# Shaping a minibinder against a NIPSNAP domain protein

The starting design is a 65-residue, four-helix minibinder lying across the strands, loops and helices of a NIPSNAP domain-containing protein from Hyphomicrobiales. Every structure and binding outcome here is computed rather than measured.

Target: MMLLRVMIVLLAMTGFARAQAVWVDYAWSVEPAQENRFFAAVDKFTNSDVFKTFEGRMLINAHAANGTAPQNFSFAVVYEDLATWEATQANLNGTADWDRFRKALSASGTLVSETVYTHVAGWGEINNERFSWEGAAARVSDPANYVSRLTRLMNSNIMQDFPGSIDVWRVTAGGTPGVSHIVVFGGNSWSELESYRAELGKNADFRAAIAGMAKVRTLLGATWTTTAGSYGSLDLNSVR

Starting design: MAERFRELLRQLEEARENGSSLQDFVKIVRELRELIRAFSGNSYAAFFASLYGIDDADEYFKLLF

In silico complex, binder last:
Amino acid sequence: MMLLRVMIVLLAMTGFARAQAVWVDYAWSVEPAQENRFFAAVDKFTNSDVFKTFEGRMLINAHAANGTAPQNFSFAVVYEDLATWEATQANLNGTADWDRFRKALSASGTLVSETVYTHVAGWGEINNERFSWEGAAARVSDPANYVSRLTRLMNSNIMQDFPGSIDVWRVTAGGTPGVSHIVVFGGNSWSELESYRAELGKNADFRAAIAGMAKVRTLLGATWTTTAGSYGSLDLNSVR
Amino acid sequence: MAERFRELLRQLEEARENGSSLQDFVKIVRELRELIRAFSGNSYAAFFASLYGIDDADEYFKLLF
């Protein structure tokens, strides 16, 4: 009995000591006339031998709505942890396939920004192939309080029928000045997500929860994106 | 505007169901992006509030988590 409890704690500690998932987002601006060239380079790279060793998930997300921002595509590249990202870079560096890919992207598009996010919390289920996304960028003044409030809301009966996914990511590096976090909603369509949001807006307890979160974060912007291509073996649900 | 927006969403869903090429899929998203920008003047909250029957754009924005 005592030995089993010690073993369970040690296993939980080593499992819980696992570093948090990392999302590296590469935002690109691609002129319509260059899109075929740009995505032909992606197709060639994702079919390369070096890509067969990729241990993450790369989503190509097309931006439908992002204000005046110049990017129309993002590569959302998710890794189980930072060490996996470092190992991936070591495997890619110096290979002809990687060098050819980078040159082809740069010849056909403009890299707008690079952001490193660290996973904080998530709920619901993700379709790795087909989701549409809504991002809510925020400046969070009290991260622990914010996450606690959001966790309480997501575990409440109010959210029991939510039809998609919600994940909180913290900006670790890069990104837009003033943005500390992004909340990402995923679903089978923007229409489904927005219909649910409209119904939540009629619920007084939901509105009170949102008002409480407003004490510890400021919303800075929102985006709509949708996954046009999905590559790799990592199940995004395993990130939680 | 709302009619064309809904038609483009239908085309996008059909393209996904039919397994359209990445290039064909992104062309539909580009049309959506151009439509949203032309209508909203980059005020997406007002566009989506109107589309989903929310009277106040600030109220729509407050419903984000």
């Amino acid at each position: 009995m005592m030995l089993l409890r010690v073993m369970i704690v040690l296993l939980a500690m080593t499992g819980f000591a696992r570093a948090q998932a990392v999302w590296v987002d590469y935002a690109w601006s691609v002129e319509p006339a260059q899109e075929n060239r740009f995505f032909a380079a992606v197709d060639k790279f994702t079919n390369s031998d070096v890509f067969k060793t990729f241990e993450g998930r790369m989503l190509i997300n097309a931006h439908a709505a992002n204000g005046t921002a110049p990017q129309n595509f993002s590569f959302a590249v998710v890794y189980e942890d930072l060490a996996t990202w470092e190992a991936t870079q070591a495997n890619l560096n110096g290979t002809a396939d990687w060098d050819r890919f980078r040159k082809a992207l740069s010849a056909s598009g403009t890299l707008v920004s690079e952001t490193v996010y660290t996973h904080v919390a998530g709920w619901g289920e993700i379709n790795n192939e087909r989701f549409s996304w809504e991002g809510a960028a925020a400046r969070v003044s009290d991260p622990a309080n914010y996450v606690s409030r959001l966790t309480r809301l997501m575990n409440s009966n109010i959210m029991q029928d939510f039809p998609g996914s919600i994940d909180v990511w913290r900006v670790t590096a890069g990104g837009t000045p003033g943005v500390s976090h992004i909340v990402v909603f995923g679903g089978n369509s923007w229409s489904e997500l927005e219909s649910y949001r409209a119904e939540l807006g009629k619920n007084a307890d939901f509105r009170a929860a949102i008002a409480g979160m407003a004490k510890v974060r400021t919303l800075l912007g929102a985006t709509w994106t949708t996954t046009a291509g999905s590559y790799g073996s990592l199940d995004l649900n395993s990130v939680r | 505007m709302a009619e064309r927006f809904r038609e483009l969403l239908r085309q996008l869903e059909e393209a996904r169901e039919n397994g359209s090429s990445l290039q064909d899929f992104v062309k539909i998203v580009r049309e959506l992006r151009e439509l949203i920008r032309a209508f909203s003047g980059n005020s997406y909250a007002a566009f989506f509030a109107s589309l989903y029957g929310i009277d106040d754009a600030d109220e729509y924005f407050k419903l984000l988590f």

Binder helix 1 rests on target W190, while helix 2 runs from target F39 to the loop at N66–A69. Helix 3 meets target W224 and E194, helix 4 lies along R197, and the binder's last residue, F65, sits in a hydrophobic pocket. Each design makes replacements in the baseline, the best binder so far.

## Helix 2 and the target's N66–A69 loop

Do R to H at position 30 and N to Y at position 42 leave the target bound more firmly?

Result: No, less firmly, by prediction. Binder R30 forms a salt bridge with target E35 and packs on P32, whereas the shorter, mostly uncharged histidine only grazes P32. Binder Y42 also loses the asparagine's contacts with target G67 and T68.

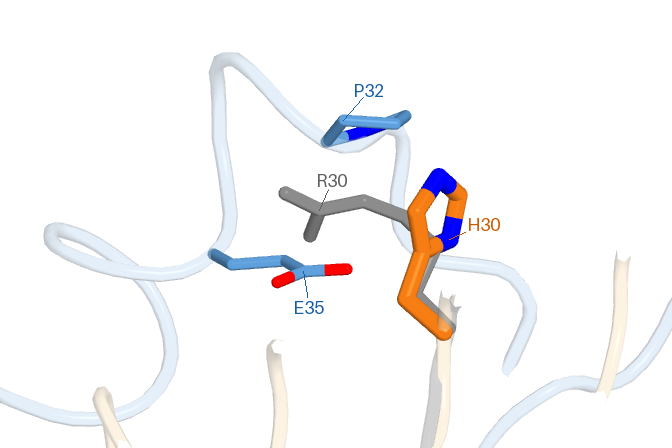
R to H at position 30 beside target P32 and E35, with the old side chain gray, the new one orange and target residues blue. Only one of the repeated predictions is pictured each time, with dashes for its possible hydrogen bonds; the description keeps to bonds found in a majority of the models.

How do R to K at position 30 and Y to F at position 44 alter the interaction?

Result: The predicted interaction is diminished. Lysine keeps the salt bridge to target E35 but loses P32. In helix 3, binder F44 keeps target A65 and trades N66 and G67 for W224. Either replacement could be responsible.

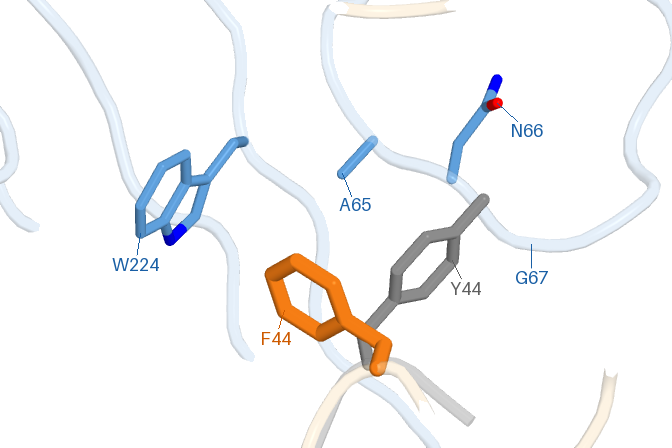
Y to F at position 44, with target A65, N66, G67 and W224.

Do R to P at position 30 and R to K at position 37 undermine the baseline?

Result: Yes, predicted binding is far worse, and no reliable pose emerges. Proline cannot form the salt bridge to target E35 and may distort helix 2. Lysine may poorly mimic binder R37, which hydrogen-bonds to target N66 and the backbone of G67 and A69.

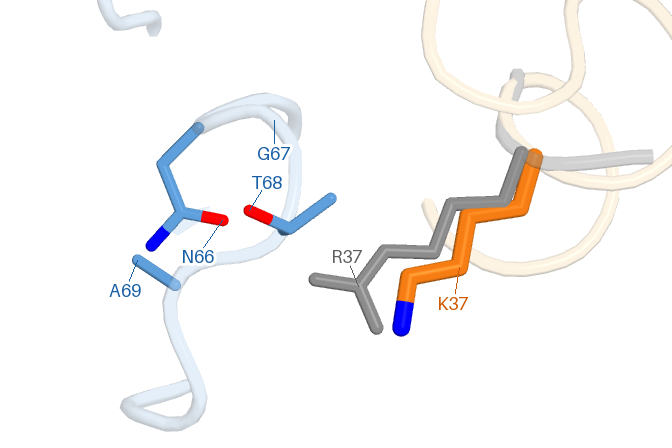
R to K at position 37, with target N66 through A69.

Is the target held more firmly with N to Y at position 42 and K to D at position 62?

Result: No, about as firmly in the model, so the baseline stays. Binder Y42 again finds no lasting contact, and position 62 merely brushes target I210 with either charge. This suggests that histidine at 30 caused the first design's loss.

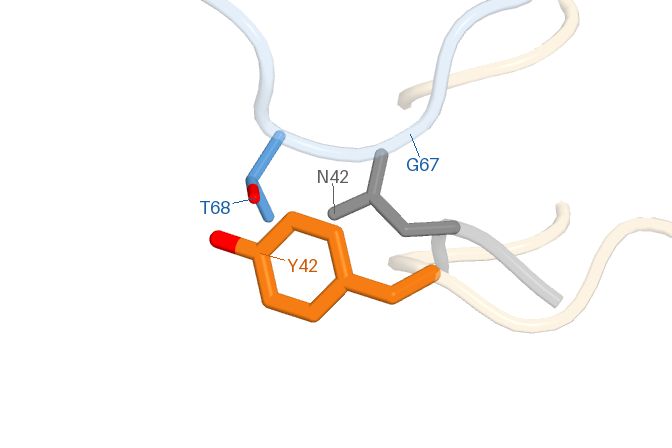
N to Y at position 42, near target G67 and T68.

What do L to R at position 32 and R to I at position 37 do to the interaction?

Result: It is predicted to be greatly diminished, with no trustworthy pose. A charge replaces the leucine that packs on target W190, and isoleucine cannot make the arginine's hydrogen bonds to the target loop. Both are plausible costs.

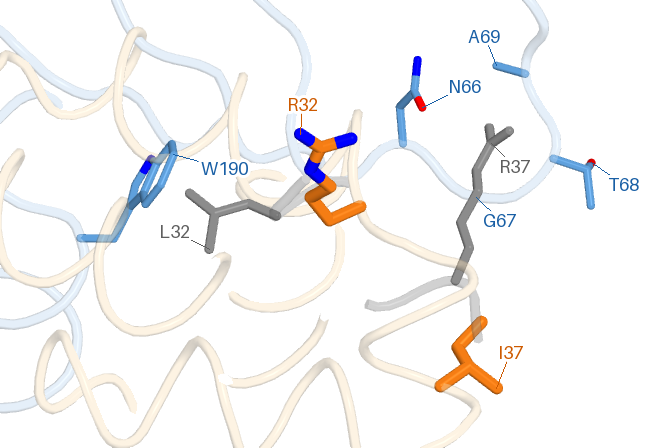
R to I at position 37 and L to R at position 32, laid onto the earlier pose, with target N66 through A69 and W190.

## Around target W190, W224 and the pocket

Do L to E at position 9 and Y to P at position 44 undercut what the baseline does well?

Result: No, they are predicted to build on it, and both carry forward. Binder L9 packs on target W190, whereas E9 hydrogen-bonds to the side chain and backbone of S191, a good match for a carboxylate. The compact P44 keeps target A65 and exchanges N66 and G67 for W224. Binder R37 loses its loop hydrogen bonds, so these appear dispensable here.

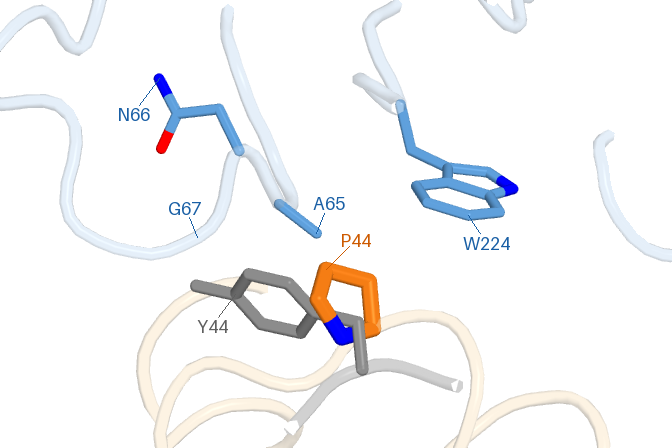
Y to P at position 44, with target A65, N66, G67 and W224.

Do L to I at position 22 and N to D at position 42 give a firmer hold?

Result: Yes, a firmer one is predicted, and this becomes the baseline. Binder I22 keeps target F39 and A228 and adds G229, perhaps because its branching fits the strand better. D42 touches target T68 as well as G67. The credit cannot be divided.

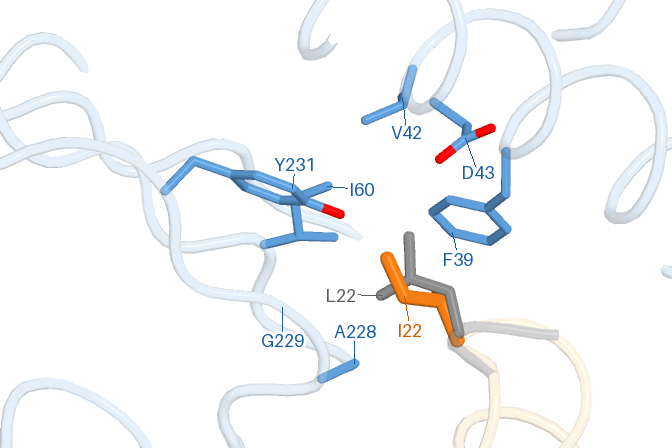
L to I at position 22, with target residues including F39, A228 and G229.

How does the interaction respond to F to L at position 5 and F to W at position 65?

Result: It is greatly diminished in the prediction. Binder L5 loses the phenylalanine's contact with target W190. W65 still sits among target L150, M154 and F185, but loses I210 and the backbone hydrogen bond to R217. The larger ring may fit the pocket awkwardly.

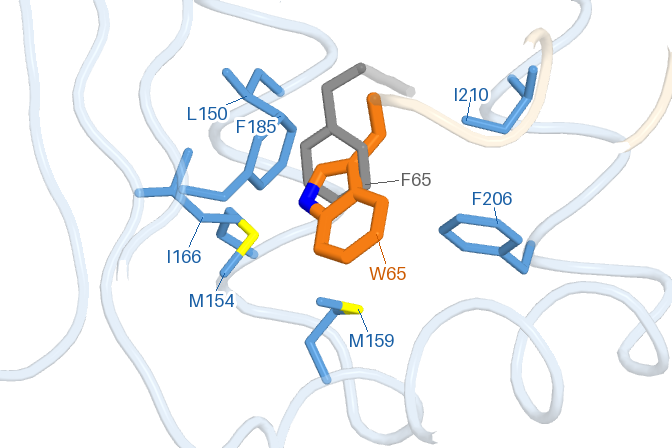
F to W at position 65, among target L150, M154, M159, I166, F185, F206 and I210.

Do L to A at position 32 and A to M at position 45 undermine the baseline?

Result: No, the design is predicted to keep pace, and the baseline stands. Binder A32 largely withdraws from target W190, while M45 packs on W224, which alanine hardly reaches. The changes may offset each other, or both may matter little.

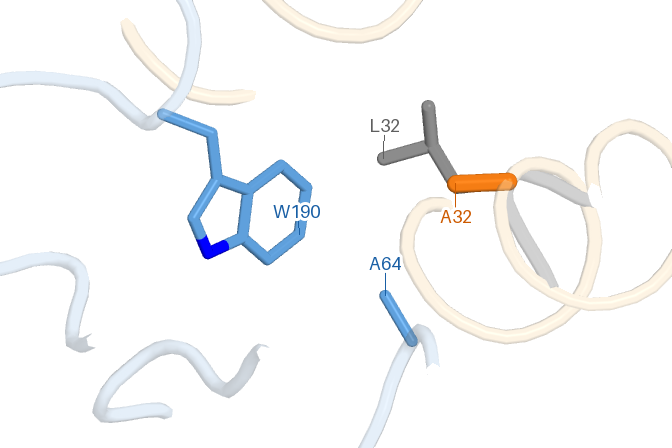
L to A at position 32, with target A64 and W190.

Is the target bound more firmly with Y to F at position 52 and F to L at position 61?

Result: Yes, more firmly in the model, and both join the baseline. Binder F52 stays on target E194 and packs on S191, giving up a hydrogen bond there and contacts with S195 and A198. L61 keeps target L219 but loses G221. Binder Y60 gains hydrogen bonds to target R197 and W224, so the smaller side chains may let this neighbour settle.

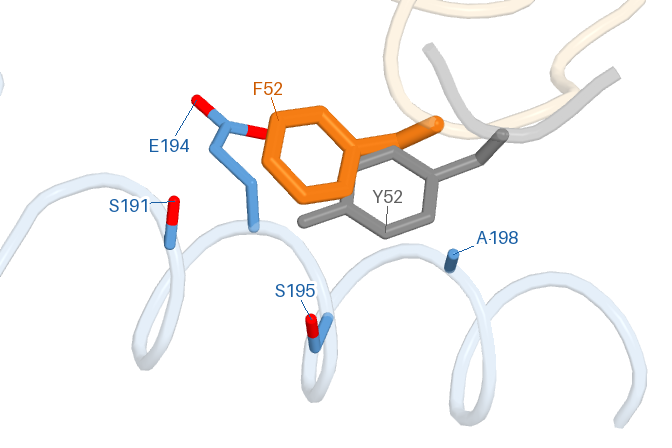
Y to F at position 52, with target S191, E194, S195 and A198.

## Helix 4 and the face around target R197

How do F to Y at position 5 and L to F at position 63 change the interaction?

Result: The computed interaction is diminished. Binder Y5 only skims target W190, where phenylalanine packs. F63 keeps target R197 and G201 and adds F206 and R207, but binder Y60 loses its hydrogen bond to R197. The added bulk may disturb that arrangement.

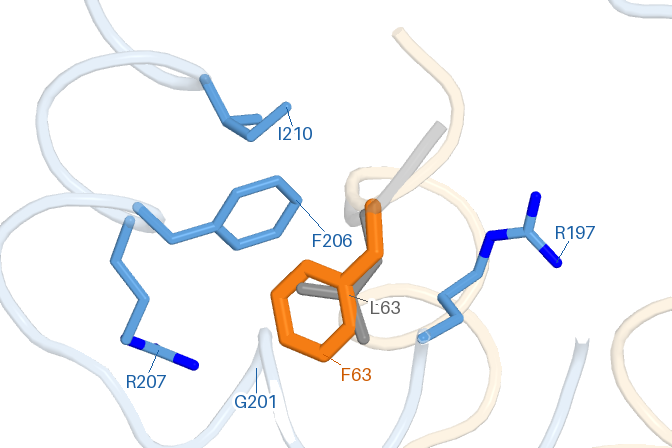
L to F at position 63, with target R197, G201, F206, R207 and I210.

Do R to T at position 33 and L to E at position 63 erode the baseline's hold?

Result: Yes, severely, by prediction. Binder R33 hydrogen-bonds to the backbone of target H63 and packs on A64, while threonine only bonds to A64's backbone. E63 leaves target R197 and G201, and binder Y60 also loses R197. Nonpolar packing seems to suit this spot better than an opposite charge.

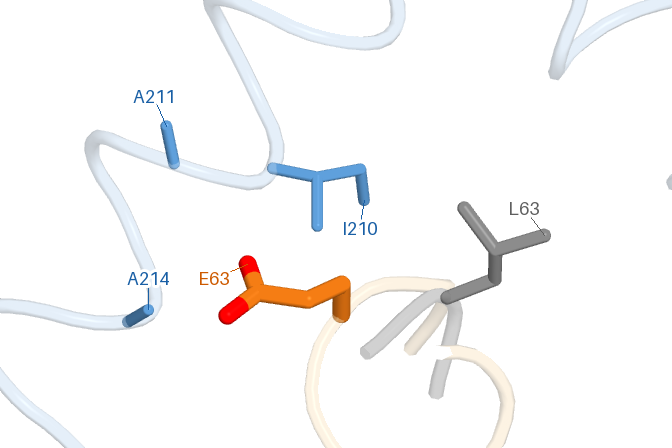
L to E at position 63, with the old binder laid onto the new pose beside target I210, A211 and A214.

Do P to Y at position 44 and I to M at position 54 tighten the hold?

Result: No, the predicted hold is far looser. Binder Y44 keeps target A65 and W224 and trades G67 for A222, while M54 touches A198 as isoleucine does. Binder Y60 loses its hydrogen bonds to target R197 and W224, possibly because the returning ring alters packing around W224.

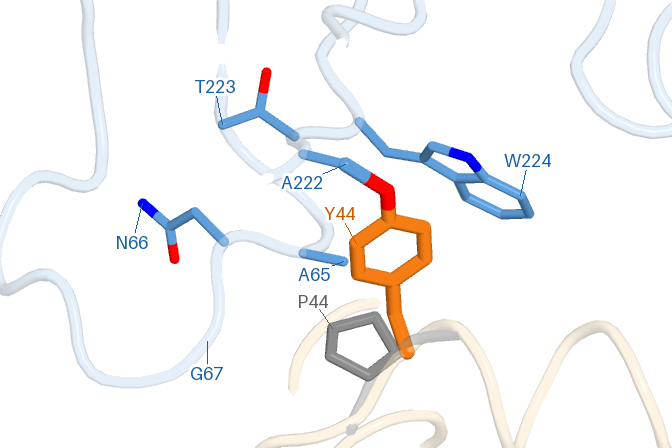
P to Y at position 44, with target A65 through G67 and A222 through W224.

What effect do R to L at position 33 and L to A at position 64 have?

Result: The modelled interaction is greatly diminished. Binder L33 keeps target A64 but cannot hydrogen-bond to H63. Binder A64 retains its backbone bond to target R217, yet is too short for the leucine's packing on A136, R197 and L219.

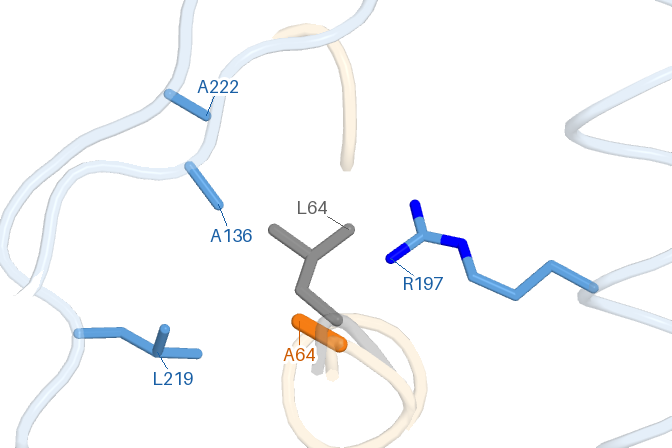
L to A at position 64, with target A136, R197, L219 and A222.

## Helices 1 and 2 along the target's T226–Y231 stretch

Do R to I at position 16 and F to L at position 48 undermine the baseline?

Result: Yes, predicted binding falls sharply. Binder R16 hydrogen-bonds to target T226 and the backbone of R130 and F131, whereas isoleucine can only pack on R130. Binder L48 keeps target W224 but loses the ring's contact with E194. Both losses may count.

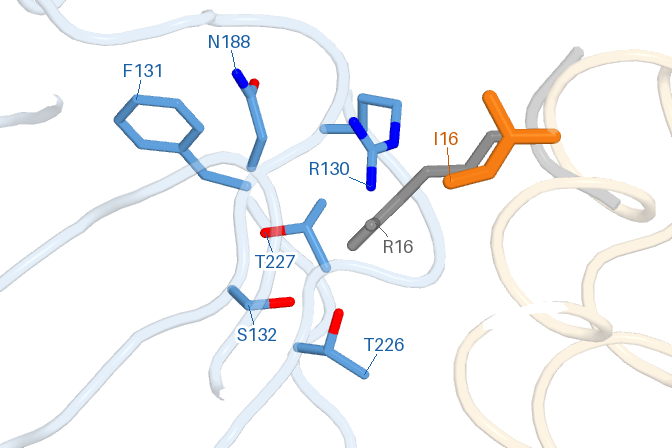
R to I at position 16, with target residues including R130, F131 and T226.

Do E to F at position 9 and I to L at position 22 bind the target more firmly?

Result: No, far less firmly in the model. Binder F9 packs on target W190 and W224 but gives up the hydrogen bonds to W190 and S191. L22 keeps target F39 and A228 while losing G229 and Y231. This fits the earlier gains with E9 and I22, without isolating either.

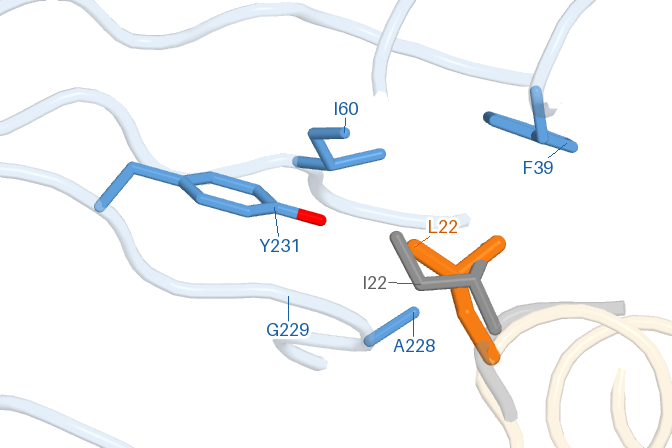
I to L at position 22, with target F39, I60, A228, G229 and Y231.

How do F to W at position 25 and L to I at position 63 alter the interaction?

Result: It is predicted to be greatly diminished. Binder W25 keeps target T226 through A228 and adds R130, while I63 keeps R197 and G201 and adds F206. Elsewhere, binder Q23 and I54 lose contacts, but these changes do not clearly explain so large a drop.

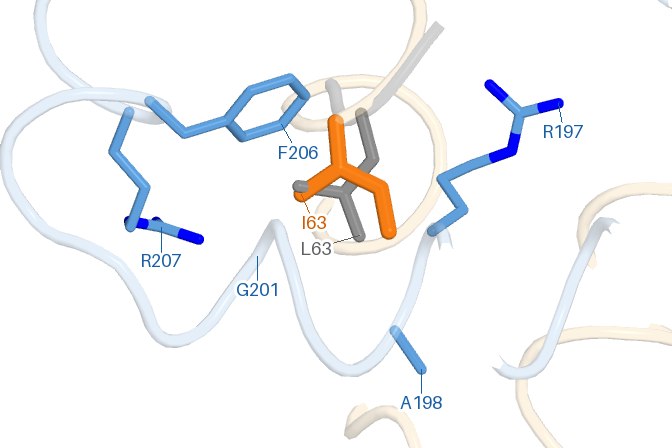
L to I at position 63, with target R197, A198, G201, F206 and R207.

## What the target wants

The best design carries E9, I22, D42, P44, F52 and L61. It is predicted to bind far better than the start, with a confidently modelled interface.

Final design: MAERFRELERQLEEARENGSSIQDFVKIVRELRELIRAFSGDSPAAFFASLFGIDDADEYLKLLF

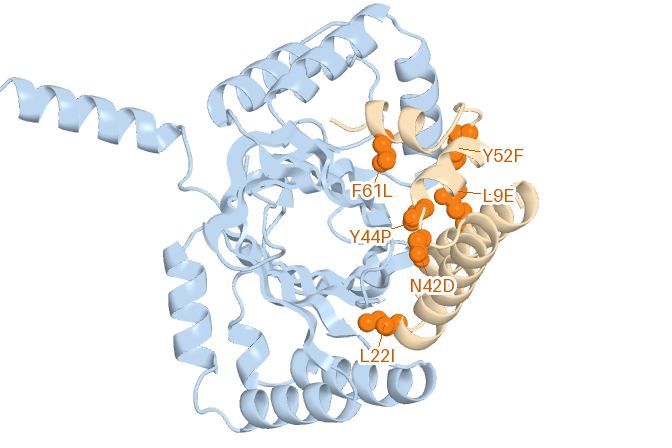
The final complex, with the target pale blue, the binder pale orange and side chains that differ from the start as orange spheres.

Because replacements come in pairs, individual preferences are inferences. The predictions favor a hydrophobic anchor at the binder's tail: F65 in the pocket, with L63 and L64 packed around target R197. They also favor phenylalanine at binder positions 5, 25, 48 and 52, isoleucine at 22 against the target's strand, and the compact P44 and L61.

Polar groups are favored where they have specific partners: binder E9 with target S191, R16 with the R130–F131 backbone, R30 with E35, R33 with the H63 backbone, and Y60 with E194, R197 and W224. Binder positions 42 and 62 appear more forgiving.

The predictions argue against removing those polar partners, putting proline or a buried charge into helix 2, shrinking binder L64, or enlarging the rings at 25 and 65. A side chain that touches more of the target does not necessarily improve predicted binding.